Engineer: The target is CtsR, a transcriptional regulator from Lactobacillales. Its sequence, possibly just one domain, is: MQTPNMSDVIEEYLKKFLKSNDQVEIRRNEIAEQFNCVPSQINYVIKTRFTVQQGYIVESKRGGGGYIRIMKVNLIEEIDIITSLIDLLKPKLSIKQAVHMVHNLYENDIISQNEAELLLVTMEKESLELAGDKADYLRSQIMRNVLHKLQYKTIKGGPNC

The starting design, a 63-residue minibinder, is: MTKEEIEEDLFFIMMFLMDLQKKLYKRLIKANDSGDPEAFKIYDQLKAVNKAIKAVNSIKKSL

Co-folded model of the target and the binder:
Amino acid sequence: MQTPNMSDVIEEYLKKFLKSNDQVEIRRNEIAEQFNCVPSQINYVIKTRFTVQQGYIVESKRGGGGYIRIMKVNLIEEIDIITSLIDLLKPKLSIKQAVHMVHNLYENDIISQNEAELLLVTMEKESLELAGDKADYLRSQIMRNVLHKLQYKTIKGGPNC
Amino acid sequence: MTKEEIEEDLFFIMMFLMDLQKKLYKRLIKANDSGDPEAFKIYDQLKAVNKAIKAVNSIKKSL
Repeated sequence: MQTPNMSDVIEEYLKKFLKSNDQVEIRRNEIAEQFNCVPSQINYVIKTRFTVQQGYIVESKRGGGGYIRIMKVNLIEEIDIITSLIDLLKPKLSIKQAVHMVHNLYENDIISQNEAELLLVTMEKESLELAGDKADYLRSQIMRNVLHKLQYKTIKGGPNC
Repeated sequence: MTKEEIEEDLFFIMMFLMDLQKKLYKRLIKANDSGDPEAFKIYDQLKAVNKAIKAVNSIKKSL
């Protein structure tokens, strides 16, 4: 069991004020003196323990007697592009729609440029010509399979951003 | 305007909103990590985009 370090103590202290108020304003020097630490440790605590993912927005005033304002906010989750694209798919997918989906995957760094180019080639009207009037249905199924594969890979792909 | 044309427009509107939401979220994280007061503005913008996504889904449901 890990004992509380100074960062944990400072975090707990600040969060006490946020239990009864939506925000708190502090001066780095005053907190640093209270906990007998350097102001940079206060900055570290704010950066690591008061994040958007934890429901906080922070304003830091530069200059002399700078202050830090911490506001407790409602959580906003990052949209999951792959899941959202799967939910958007219908039984038919036009080439125009496919281009936009592939572009979205590329611009969000989910697929490489080469992967995007090859994927579009496989879904072009010419590539699906033998399907006739079922080409849009086939294109939708191809996209769904690709998105599921990417979803699985992203979950397993681990840490990089 | 046909149901199909409406669904087509909603598809692309949703694509743009999702992309914007993702971009604003990344900007929010970056701004907040540096203590930039812009983070408050971006947070409000992100709330608005999420409301717009919800509205588009409501329109799709009514078709």

Where does it sit?

Analyst: Its first helix lies along a helical target surface that includes Leu85, Leu88, His100 and Met101, while its second reaches the strands around Ile57 and Met71. Nothing here comes from an assay; all structures and binding effects are computed.

Engineer: What happens with F11W and Y25Q together?

Analyst: Predicted binding is sharply reduced. Like the binder's Phe11, tryptophan contacts target Leu88, Gln97 and Met101, and it adds a hydrogen bond to the Leu88 backbone. Binder Gln25 keeps target Ile76 but loses Glu77 and Glu78. This variant alone cannot separate the two effects.

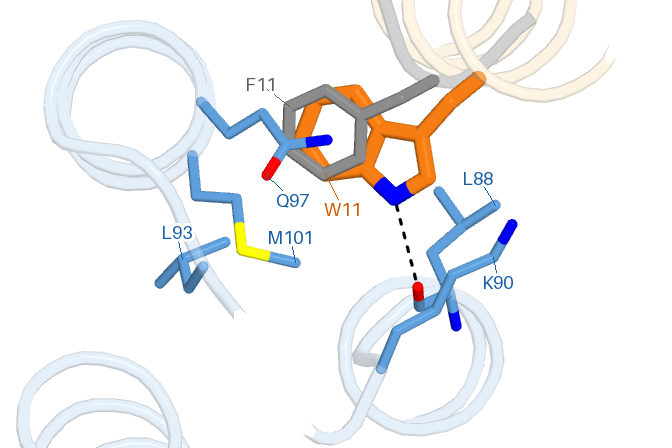
F11W near target Leu88, Gln97 and Met101, with the old side chain gray, the new one orange and target residues blue. Dashes in these pictures mark polar contacts in a single prediction; the discussion ignores those that don't recur across predictions.

Engineer: And Y25Q alone?

Analyst: It is expected to help, and becomes the reference. Where tyrosine lay against target residues Ile76 to Glu78, glutamine contacts Leu75 and Ile76 and hydrogen-bonds to the Ile76 backbone. A flexible amide seems to suit this loop. That implicates tryptophan in the previous variant, perhaps through its bulk.

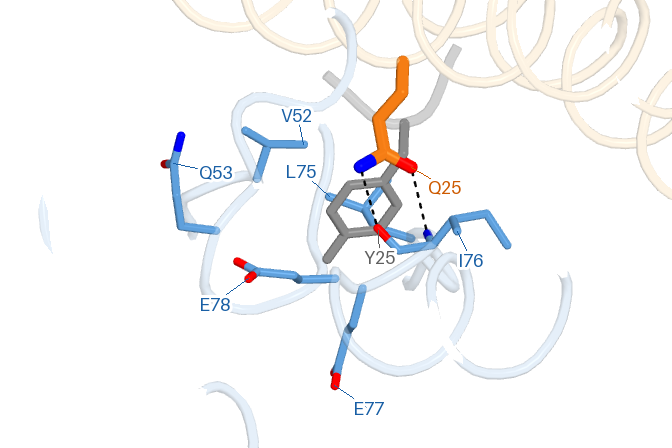
Y25Q beside the target's Leu75, Ile76, Glu77 and Glu78.

Engineer: What does F12I do?

Analyst: It is predicted to be severely damaging. Binder Phe12 rests against target Lys96, Gln97 and His100; with isoleucine, the binder has no reliable placement. A short, branched side chain probably cannot cover that surface as a flat ring does.

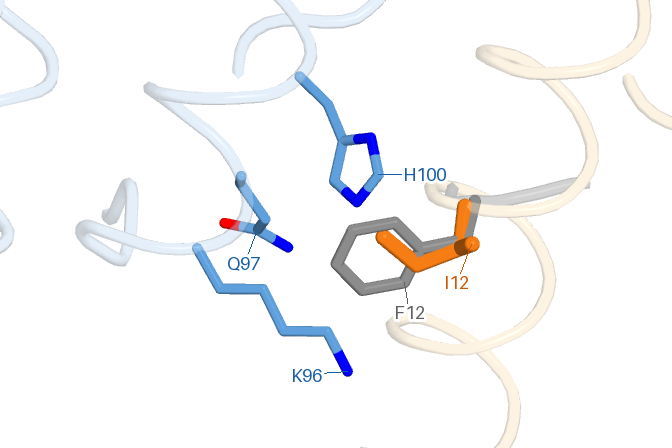
F12I with target Lys96, Gln97 and His100.

Engineer: How about F11L with I29K?

Analyst: Predicted affinity is far lower. No dependable complex emerges, so the new contacts are unknown. Leucine removes the ring beside target Leu88 and Met101, and lysine puts a charge where binder Ile29 meets nonpolar target surface. Either could be responsible.

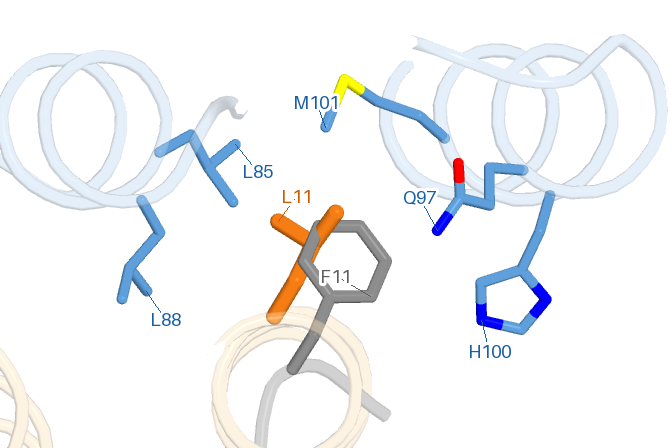
F11L among target Leu85, Leu88, Gln97 and Met101.

Engineer: Suppose F11Y is paired with N32Q?

Analyst: That is expected to hurt badly, and leaves the binding mode uncertain. Tyrosine adds a hydroxyl in largely nonpolar surroundings. Binder Asn32 contacts target Ile57 and hydrogen-bonds to the Val58 backbone, a geometry the longer glutamine might disturb.

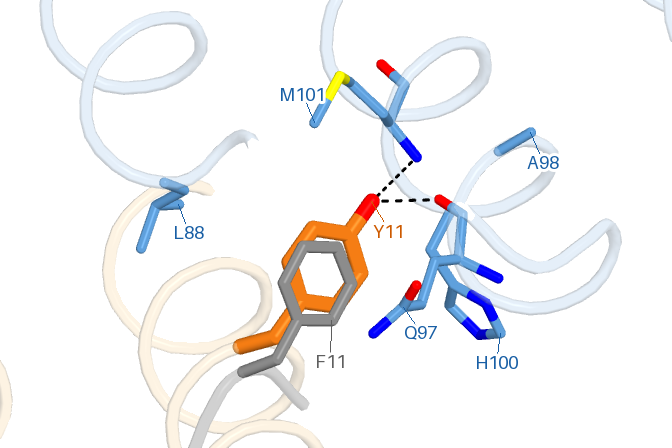
F11Y near the target's Leu88, Gln97 and Met101.

Engineer: What about F11L with Q25T?

Analyst: Predicted binding is greatly reduced, again without a credible placement. Besides the loss of the Phe11 ring, threonine may be too short to reach the target's Ile76 backbone. Both leucine variants fare poorly, though each carries a second change.

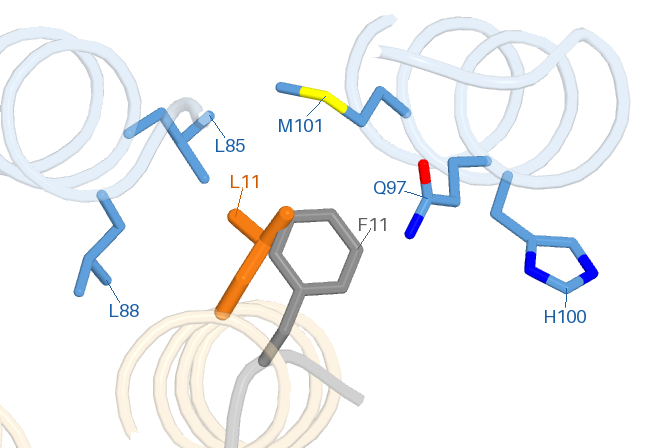
F11L alongside target Leu88, His100 and Met101.

Engineer: And F11V plus A39R?

Analyst: Predicted affinity is lower. Valine only grazes target Leu88 and Gln97 and loses Met101, while binder position 39 trades a marginal contact with target Ile57 for one with Val58. Lost packing is a plausible cause, but the contacts don't explain why this pair suffers less than the leucine pairs.

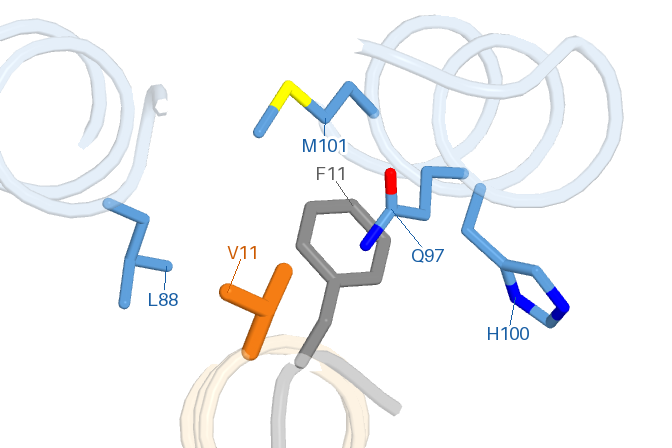
F11V with target Leu88, Gln97, His100 and Met101.

Engineer: How do E8W and M18F fare?

Analyst: Predicted binding is essentially unchanged, so the reference stands. Binder Trp8 replaces a hydrogen bond to target Gln97 with packing across Ser94, Lys96 and Gln97. Binder Phe18 keeps methionine's contacts with target Ser84 and Leu85 but loses Ile81. Gains and losses may cancel.

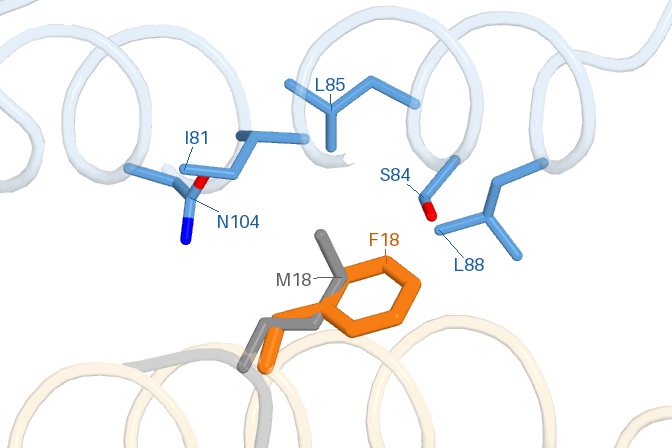
M18F near target Ile81, Ser84 and Leu85.

Engineer: What comes of D19I with K60Y?

Analyst: The pair is predicted to be advantageous and joins Gln25 in the reference. Binder Asp19 hardly reached target His103 and Asn104; isoleucine settles against both and Glu107, and removes a negative charge near that glutamate. Tyrosine keeps lysine's contact with target Leu88, hydrogen-bonds to its backbone and also meets Lys90. Either substitution could supply the gain.

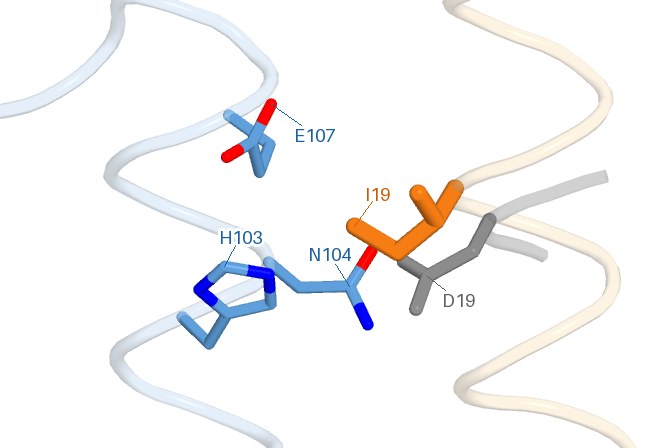
D19I facing target His103, Asn104 and Glu107.

Engineer: What if I19T follows?

Analyst: It is predicted to be tolerated, without displacing the reference. Threonine only brushes target His103 and Asn104 and loses Glu107, so isoleucine's packing appears dispensable. The preceding gain may owe more to binder Tyr60 or to removing the aspartate.

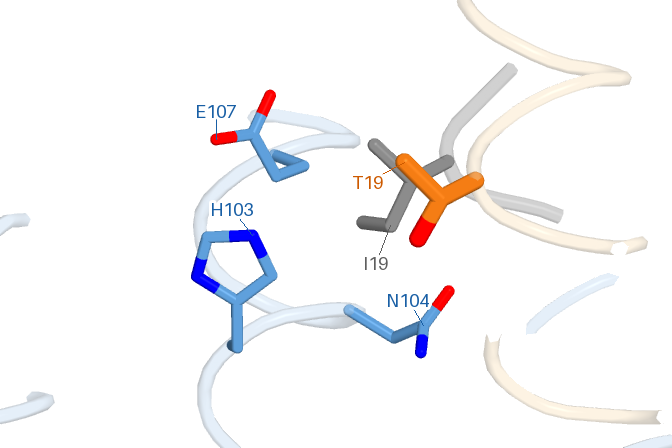
I19T beside the target's His103, Asn104 and Glu107.

Engineer: And E7D?

Analyst: Predicted affinity is about the same. Both acids form a salt bridge with target Lys90, whose flexible side chain presumably accommodates either length. The binder keeps Glu7.

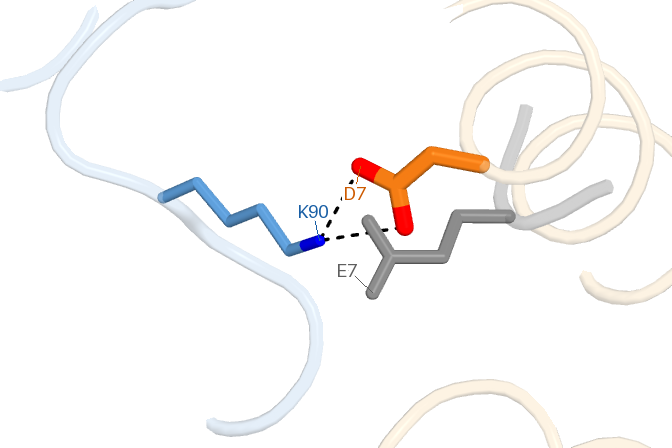
E7D opposite target Lys90.

Engineer: What is the effect of Q21F with F40N?

Analyst: They are expected to hurt. Binder Phe21 keeps target Ile76 and adds Ile79, but binder Gln25 loses its packing against that loop. Phe40 on the binder spanned target Ile57, Val58, Glu59 and Met71, whereas asparagine scarcely reaches Ile57 and Glu59. Uncovering that strand surface is a likely cost, though not an isolated one.

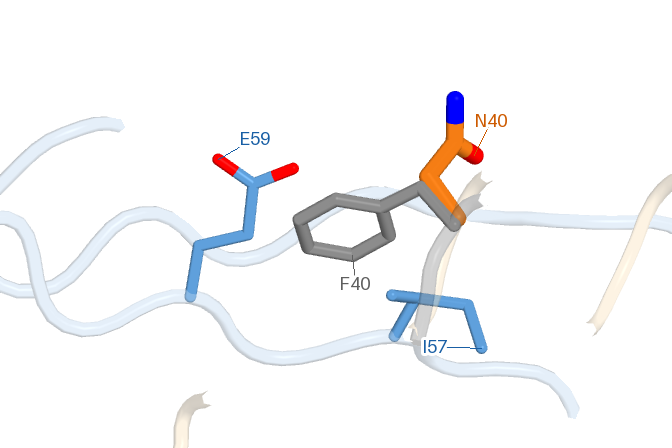
F40N near target Ile57 and Glu59, with the old binder laid onto the new pose.

Engineer: What about Y43F?

Analyst: Predicted binding is much the same, and Tyr43 stays in the binder. Either ring lies against target Met71 and Val73, suggesting that the hydroxyl contributes little.

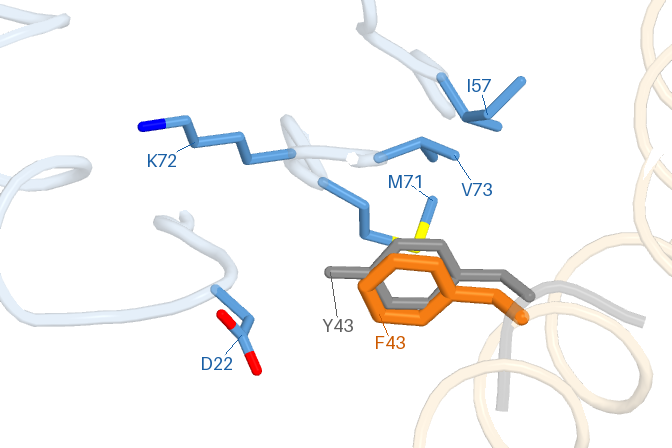
Y43F with target Ile57, Met71, Lys72 and Val73.

Engineer: How does E8N with Y60R compare?

Analyst: Predicted binding is improved, and both are carried forward. Binder Asn8 hydrogen-bonds to target Gln97, which glutamate had come to touch only lightly. Arginine gives up tyrosine's bond to the target's Leu88 backbone but keeps the packing, and gains a salt bridge and a backbone hydrogen bond with Asp87. These polar pairings may together outweigh arginine's closeness to the positively charged target Lys90.

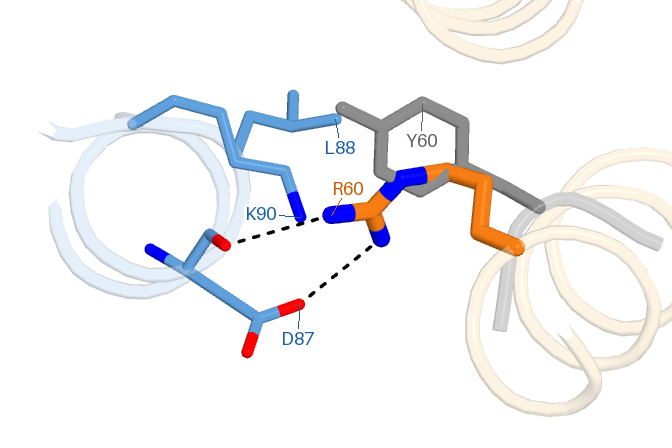
Y60R near target Asp87, Leu88 and Lys90.

Engineer: And F11Q with I19Y?

Analyst: This variant is predicted to be highly damaging, with no trustworthy binding mode. Glutamine brings a polar amide to the target's Leu88 and Met101, while tyrosine might crowd its His103 and Asn104. Earlier results make position 11 a suspect, without settling the matter.

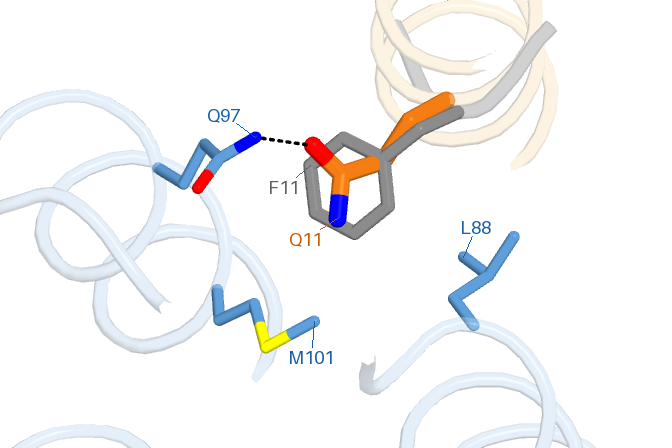
F11Q among target Leu88, Gln97 and Met101.

Engineer: What do Q21W and Q25N do?

Analyst: Predicted affinity is much lower. Binder Trp21 extends from target Ile76 to Glu78 and Ile79, but Asn25 holds no lasting contact, losing Leu75 and the Ile76 backbone bond. Asparagine may be too short, or tryptophan may shift the binder away from the loop.

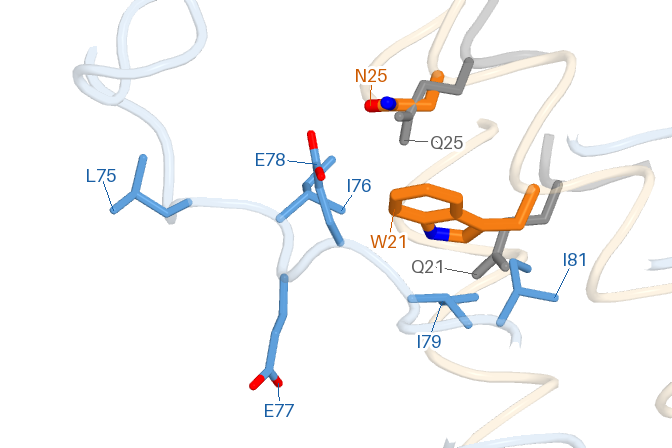
Q21W and Q25N along the target stretch from Leu75 to Ile79.

Engineer: Which design is best overall?

Analyst: The reference carrying E8N, D19I, Y25Q and K60R, the last reached by way of tyrosine. Its predicted binding is greatly improved over the start, and its interface is modelled with confidence. Its sequence is: MTKEEIENDLFFIMMFLMILQKKLQKRLIKANDSGDPEAFKIYDQLKAVNKAIKAVNSIRKSL

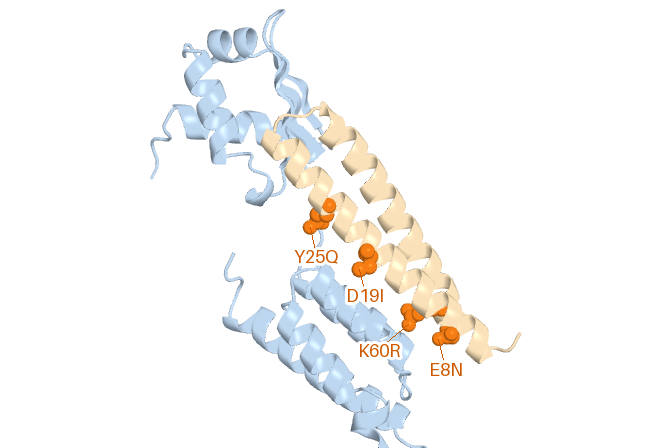
The final complex, with the target pale blue, the binder pale orange and side chains that differ from the start as orange spheres.

Engineer: So what does this target want from a binder?

Analyst: The predictions favor phenylalanine at binder positions 11 and 12, against the target's Leu88, Gln97, His100 and Met101, with Met15 and Met18 continuing the nonpolar face. Evidence for Phe12 is direct; every Phe11 replacement fares worse, but always with a partner. Glutamine suits position 25, where it reaches the target's Ile76 backbone. Rings at binder positions 40 and 43 cover the strand surface, and Asn8 with Arg60 is favored for pairing with target Gln97 and Asp87.

There is latitude for either acid at binder position 7, isoleucine or threonine at 19, and tyrosine or phenylalanine at 43. The predictions argue against replacing Phe11 or Phe12 and, less firmly, against shrinking Phe40, shortening Gln25 or placing a large ring at 21.